Biochemist: The target is 30S ribosomal protein S17 from unclassified Candidatus Micrarchaeota.

Target sequence: MGPFEKGEKAKVNKCEDRNCPVHGSLRTRGAILEGVVVSTKPKSTAVIQLDYYRKVKKYDRLEKRRGRLSVHVPACMVAVVGDRITVMECRKVSKTKSHVLLQKGKG

Starting minibinder: MDEYIEKMLEVMERAKKLADELGVDRNDAIKNALGAFIENGGPSPEEAIERAKETLREIKKEKSQ

Predicted starting complex, target first:
């Protein structure tokens, strides 16, 4: 490690998004979910696949089910279809969003 | 439709309480309650929680074996 570092690594994409949990004033509620991004068509939004279980009364067993959840993507972050991301519950950000992207790559 | 997200937030709060009552992981409870809510087009929070309760009891039963 040299005696100095170039500013680009120490200066990440600065974000003016008020709904950014890092650079803005968005408070999160602590509930954490993981999902895989299936769409980024909405602006500043990632749609993730949420895996859950349902009890099938006929067979008295669990069946794996999938749901979709719209989450806010801060301006300083990028979501790509297929990314596995961690999201956190937050206040209502829009009419359809109550979660915000926290980090990428966590399995 | 504006009330959709408010019901979703209520589902998440009730799911946290449900997890504590059943002694199951909170994230499991939240995922299953949200799944039930989303899958059925936003039923009442009570219906989503009741469906999740059945599922979580079965999950706990299988983990105990």
């Amino acid at each position: 490690m040299g005696p100095f570092e170039k500013g680009e690594k120490a200066k990440v994409n600065k974000c003016e998004d008020r709904n950014c949990p890092v650079h803005g004033s968005l408070r999160t509620r602590g509930a954490i979910l993981e999902g895989v991004v299936v769409s980024t068509k909405p602006k500043s939004t990632a749609v993730i696949q949420l895996d859950y279980y349902r009890k099938v009364k006929k067979y008295d067993r669990l069946e794996k089910r999938r749901g979709r959840l719209s989450v806010h993507v801060p301006a300083c972050m990028v979501a790509v279809v297929g990314d596995r991301i961690t999201v956190m519950e937050c206040r209502k950000v829009s009419k359809t969003k109550s979660h915000v992207l926290l980090q990428k790559g966590k399995g | 439709m504006d009330e959709y997200i408010e019901k979703m937030l209520e589902v998440m709060e009730r799911a946290k309480k449900l997890a504590d009552e059943l002694g199951v992981d909170r994230n499991d409870a939240i995922k299953n309650a949200l799944g039930a809510f989303i899958e059925n087009g936003g039923p009442s929070p009570e219906e989503a929680i009741e469906r999740a309760k059945e599922t979580l009891r079965e999950i706990k039963k299988e983990k105990s074996q």

All structures and outcomes here are computed predictions, not measurements.

True or false: the D2G+K31R+P45V variant is predicted to outperform the starting design.

Structural biologist: True, and it becomes the reference, the best design so far. In the binder's second helix, Lys31 rests against target Leu50 and Tyr52, while the longer arginine also reaches Leu33 and Asp51. Binder position 2 only grazes the target and position 45 makes no lasting contact, but the swaps arrive together, so none can take the credit.

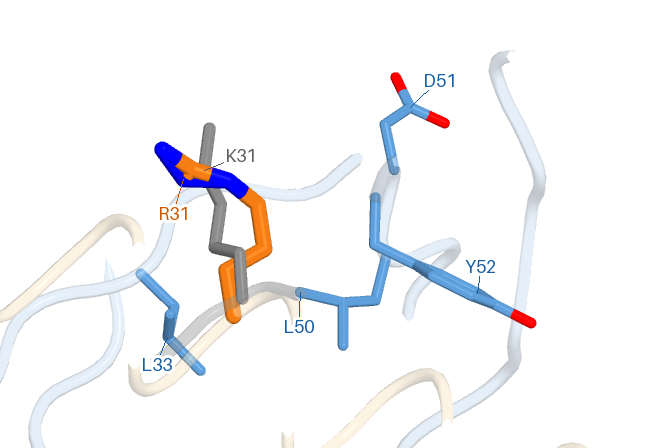
K31R beside target Leu33, Leu50, Asp51 and Tyr52, with the old side chain gray, the new one orange and target residues blue. Here and below, any dashes link polar atoms that lie close in one sampled model; only those that persist from model to model count as bonds in the text.

Biochemist: Is the design expected to bind better with N32M?

Structural biologist: No, far worse. Binder Asn32 hydrogen-bonds to the backbone of target Tyr53. Methionine has no amide to make that bond, which may be why no reliable complex emerges.

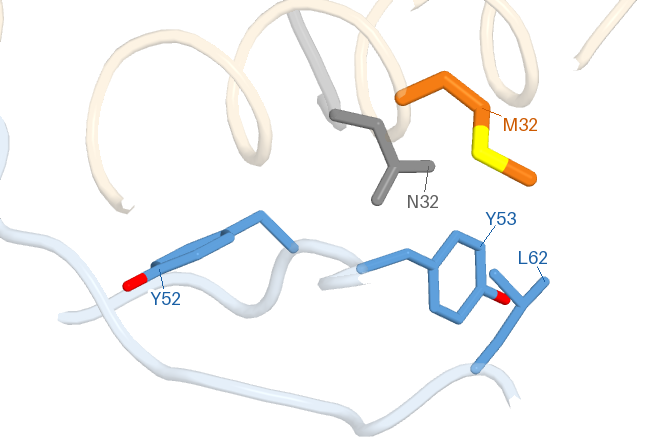
N32M near target Tyr52, Tyr53 and Leu62.

Biochemist: Claim: I30V and the reference bind about equally in the model. True or false?

Structural biologist: False; the variant is predicted to bind better and is carried forward. Either side chain sits against target Ala31 from the second helix. The smaller valine may fit more comfortably, though the contacts don't explain the gain.

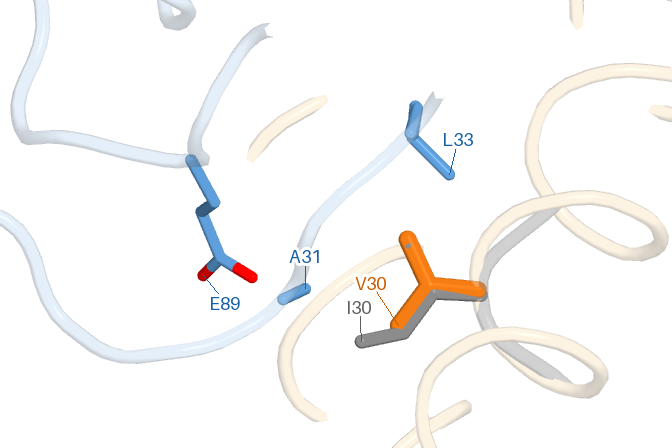
I30V near target Ala31, Leu33 and Glu89.

Biochemist: Say what E6D+E39I does to the interaction.

Structural biologist: It greatly loosens the predicted interaction, leaving the binder's placement uncertain. Binder Glu39 forms salt bridges with target Arg54 and Arg65 and a hydrogen bond with Tyr52, none of which an isoleucine side chain can supply. Shortening binder Glu6 could also strain its bridge to target Lys92.

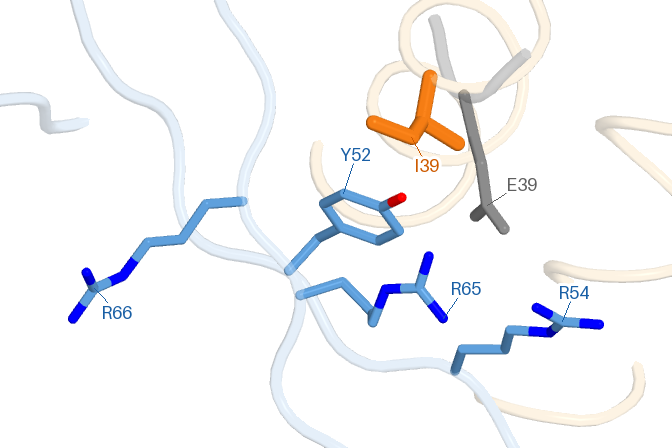
E39I near target Tyr52, Arg54, Arg65 and Arg66.

Biochemist: Does N32I+I59W make the binder stick better?

Structural biologist: No, computed binding is far worse, with no trustworthy arrangement. The binder again loses the amide that bonds to target Tyr53. In its third helix, Ile59 only brushes target Leu62, and whether bulky tryptophan adds harm is unclear.

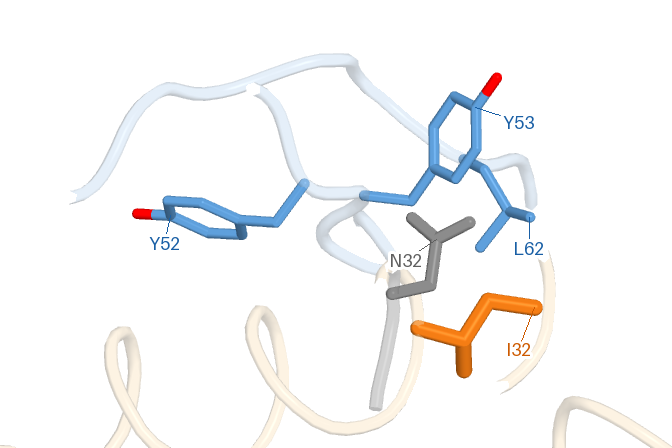
N32I near target Tyr52, Tyr53 and Leu62.

Biochemist: Does M12N+N32L make this a weaker binder?

Structural biologist: Yes, much weaker in the prediction, which cannot place it confidently. Met12, in the binder's first helix, lies against target Glu89 and His99, and a short, polar asparagine probably fills that space poorly. Leucine at binder position 32 is another hydrophobic replacement unable to keep the side-chain hydrogen bond.

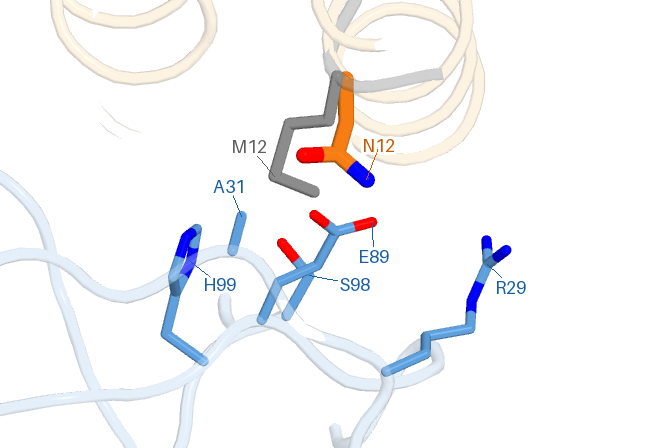
M12N, overlaid on the earlier design's pose, near target Arg29, Ala31, Glu89, Ser98 and His99.

Biochemist: True or false: M12P+E58R would outperform the reference.

Structural biologist: False, it is expected to underperform badly, and no convincing complex appears. Proline removes binder Met12's packing and may disrupt the first helix. Binder Glu58 sits near the like-charged target Asp60, but also touches Leu62 and forms a salt bridge with Lys55 that arginine cannot keep. Either swap could be responsible.

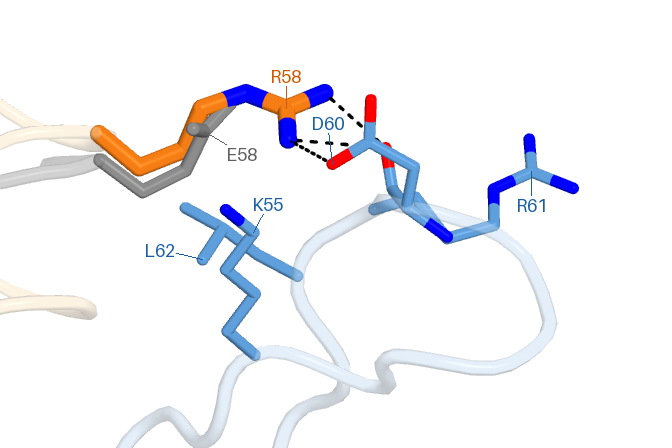
E58R near target Lys55, Asp60, Arg61 and Leu62.

Biochemist: Does the design bind better with L9M+P43K?

Structural biologist: Yes, predicted binding improves, and both swaps join the reference. Binder Leu9 contacts target Ser98, whereas the longer, flexible methionine also reaches Lys92, whose hydrocarbon stem offers a packing surface. Binder position 43, in a loop, has no stable contact either way. The added packing is a plausible cause, but this step doesn't isolate it.

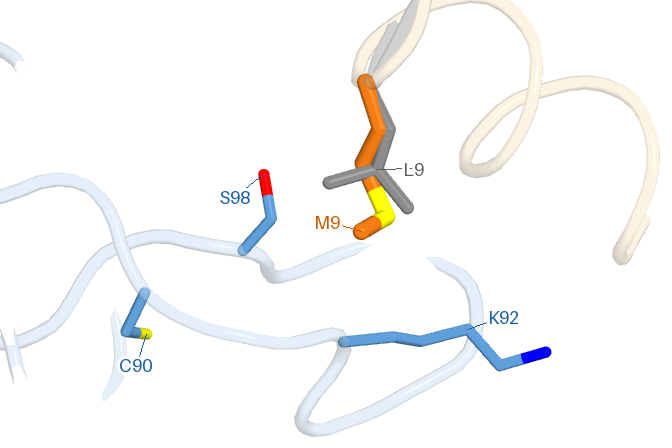
L9M near target Cys90, Lys92 and Ser98.

Biochemist: Claim: E13H+E62R and the reference bind about equally. True or false?

Structural biologist: False; modelled binding is better, so this is the new reference. His13 makes no lasting contact, but removes a binder negative charge near target Glu89. In the binder's third helix, Glu62 hardly reaches target Leu62, while Arg62 lies against it and hydrogen-bonds to the backbone of target Asp60. Both swaps could help, although binder Met9 loses touch with target Ser98.

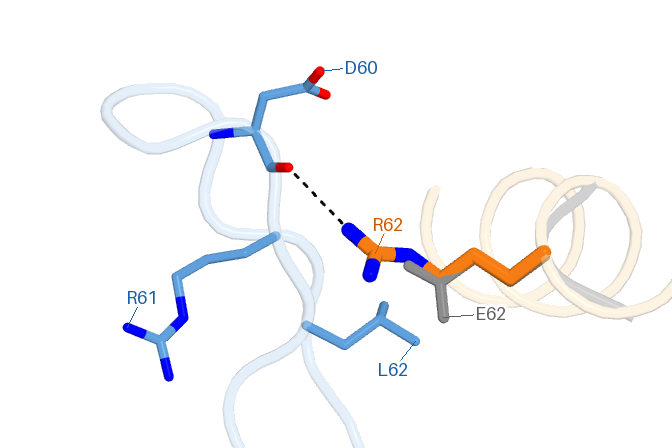
E62R near target Asp60, Arg61 and Leu62.

Biochemist: What does E6R+L34I do to the interaction?

Structural biologist: It loosens the predicted interaction. Binder Glu6 lightly touches target Lys92; arginine loses that contact and may be repelled. Binder Leu34 skims target Leu33, Leu50 and His99, whereas isoleucine settles on Leu50. Elsewhere, binder Met8 and Ile38 leave target Leu69, and binder Arg31 leaves target Tyr52. New contacts with target Lys95 and Lys57 apparently don't compensate.

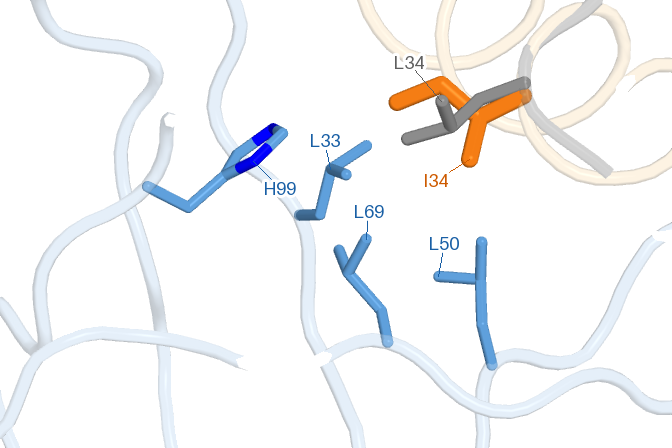
L34I near target Leu33, Leu50, Leu69 and His99.

Biochemist: In your view, does M1S make the binder stick better?

Structural biologist: Yes, it improves computed binding and is kept. At the binder's amino terminus, Met1 has no consistent contact, and the small, polar serine just grazes target Lys95. So faint a contact hardly explains the gain.

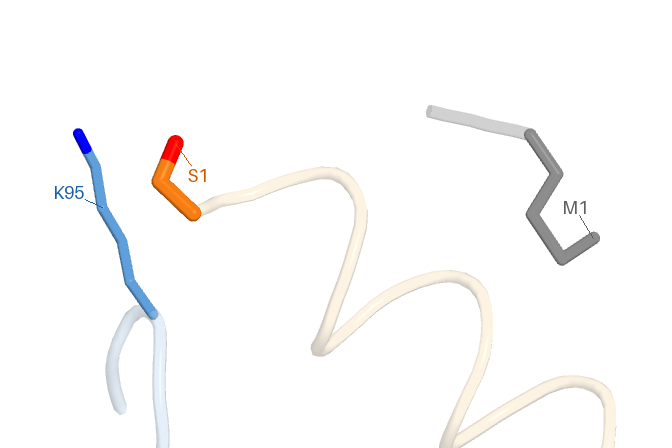
M1S near target Lys95, with the old binder overlaid on the new pose.

Biochemist: Does R31K make this a weaker binder?

Structural biologist: No, predicted binding is about unchanged, and the reference keeps Arg31. Lysine still lies against target Leu50, Asp51 and Tyr52, giving up Leu33 and a hydrogen bond to the Asp51 backbone. Those extras seem dispensable here, which cautions against crediting arginine for the first step.

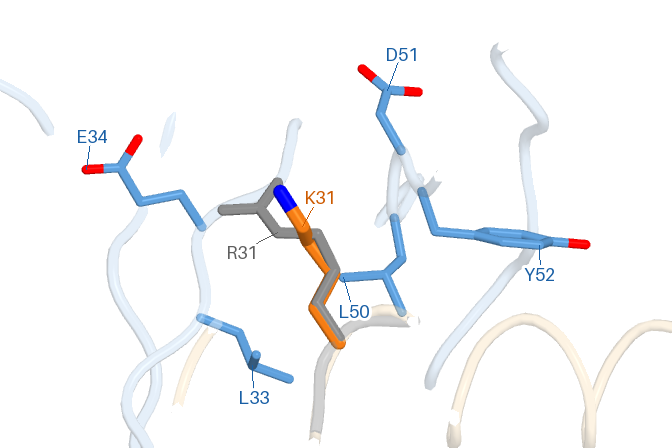
R31K near target Leu33, Glu34, Leu50, Asp51 and Tyr52.

Biochemist: True or false: I5M+M9F would outperform the reference.

Structural biologist: False, it is predicted to underperform. Binder Ile5 nestles against the target loop at Lys92, Lys95, Thr96 and Lys97; methionine trades Lys97 for Ser98. Binder Phe9 keeps target Lys92 and adds Ser98, but the salt bridge that binder Glu6 makes with Lys92 in the reference disappears. Perhaps the reshaped helix face fits this loop less well.

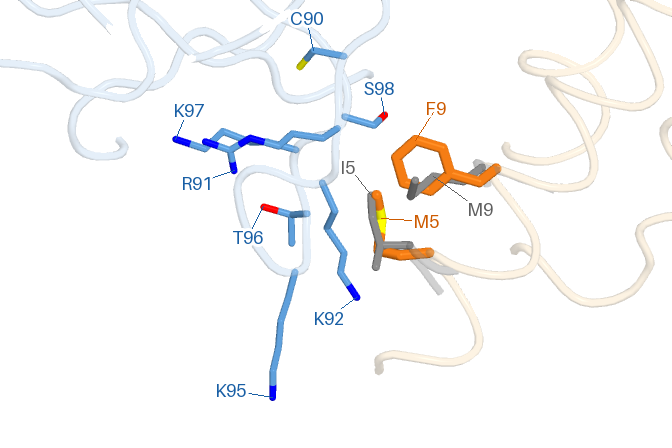
I5M+M9F near target Cys90, Arg91, Lys92, Lys95, Thr96, Lys97 and Ser98.

Biochemist: Is binding better with M8F+K16T+E39K?

Structural biologist: No, far worse in the model, with no dependable binding position. Binder Met8, which rests on target Leu69, becomes a rigid ring, and threonine cannot replace binder Lys16's salt bridge to target Glu89. Binder Lys39 would bring positive charge toward target Arg54 and Arg65. Lost charge pairing is a likely contributor, though the swaps can't be separated.

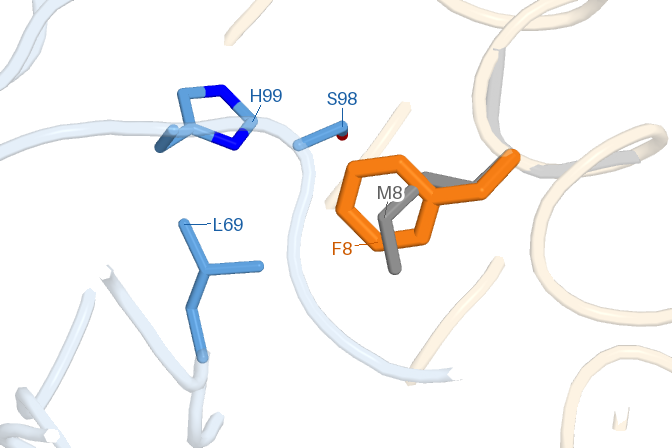
M8F, overlaid on the earlier design's pose, near target Leu69, Ser98 and His99.

Biochemist: Claim: I5N+M12Y+R51Y binds about as well as the reference. True or false?

Structural biologist: False; expected binding is far worse, and the complex is unresolved. Asparagine gives up binder Ile5's hydrophobic surface against the target's Lys92 loop, and tyrosine may crowd binder Met12's site at target Glu89 and His99. Binder Arg51 leans on target Arg54 despite their like charges, and the effect of tyrosine there is unknown.

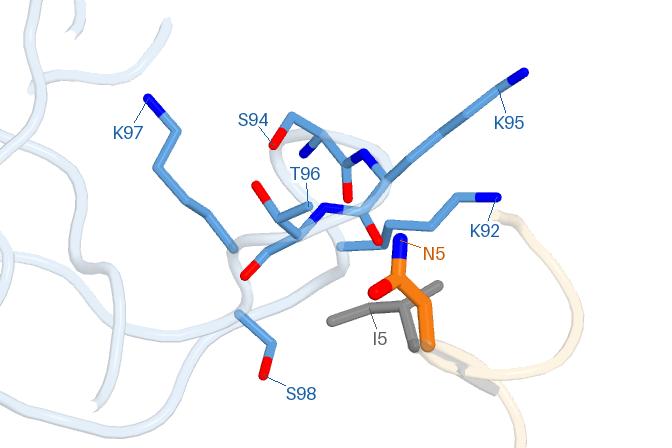
I5N, overlaid on the earlier design's pose, near target Lys92 and Ser94 through Ser98.

Biochemist: Say what S1F+R51N does to the interaction.

Structural biologist: It loosens the modelled interaction. Binder Asn51 still touches target Arg54 without the charge repulsion, yet binder Phe1 loses serine's faint contact with target Lys95, and binder Arg31 loses its bond to the target Asp51 backbone. That bond seems dispensable in R31K, so the contacts offer no clear explanation.

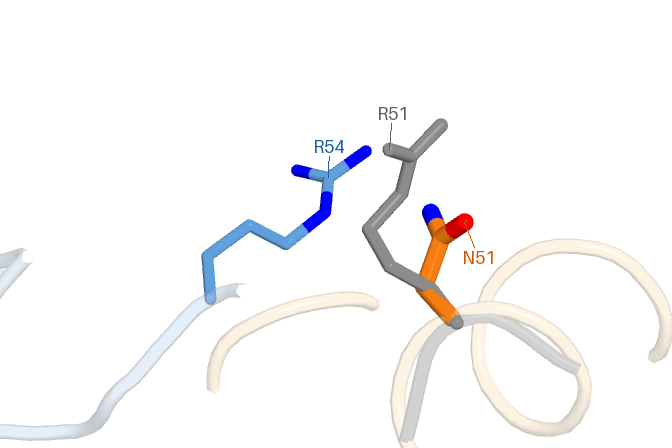
R51N beside target Arg54.

Biochemist: Which design is best overall?

Structural biologist: The one carrying M1S+D2G+L9M+E13H+I30V+K31R+P43K+P45V+E62R. It is predicted to bind far better than the start, with a confidently modelled interface.

Final sequence: SGEYIEKMMEVMHRAKKLADELGVDRNDAVRNALGAFIENGGKSVEEAIERAKETLREIKKRKSQ

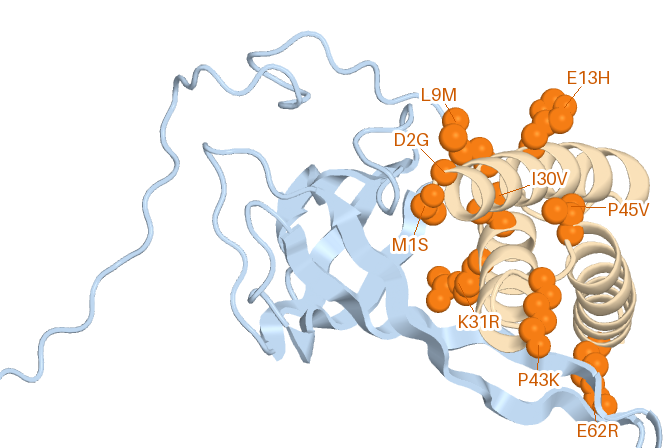
The final complex, with the target pale blue, the binder pale orange and side chains that differ from the start as orange spheres.

Biochemist: What does this target want from a binder?

Structural biologist: On the binder's first helix, the predictions favor nonaromatic hydrophobic side chains: Ile5 and Met9 against the target's Lys92 loop, Met8 on target Leu69, and Met12 on target Glu89 and His99. Binder Glu6 and Lys16 flank them, pairing with target Lys92 and Glu89.

On the second helix, they favor a small valine at 30, arginine or lysine at 31, Asn32 bonding to the target Tyr53 backbone, and Glu39 facing target Arg54 and Arg65. On the third, binder Glu54 and Glu58 pair with target Lys57 and Lys55, while binder Thr55 and Arg62 bond to the target backbone. Serine is preferred to methionine at the binder's first position.

The clearest thing to avoid is a hydrophobic replacement for binder Asn32. Losing the binder's acid at 39, replacing its Ile5 or Met12, and keeping an acid at 13 near target Glu89 also look unfavorable, though those inferences rest on combined swaps.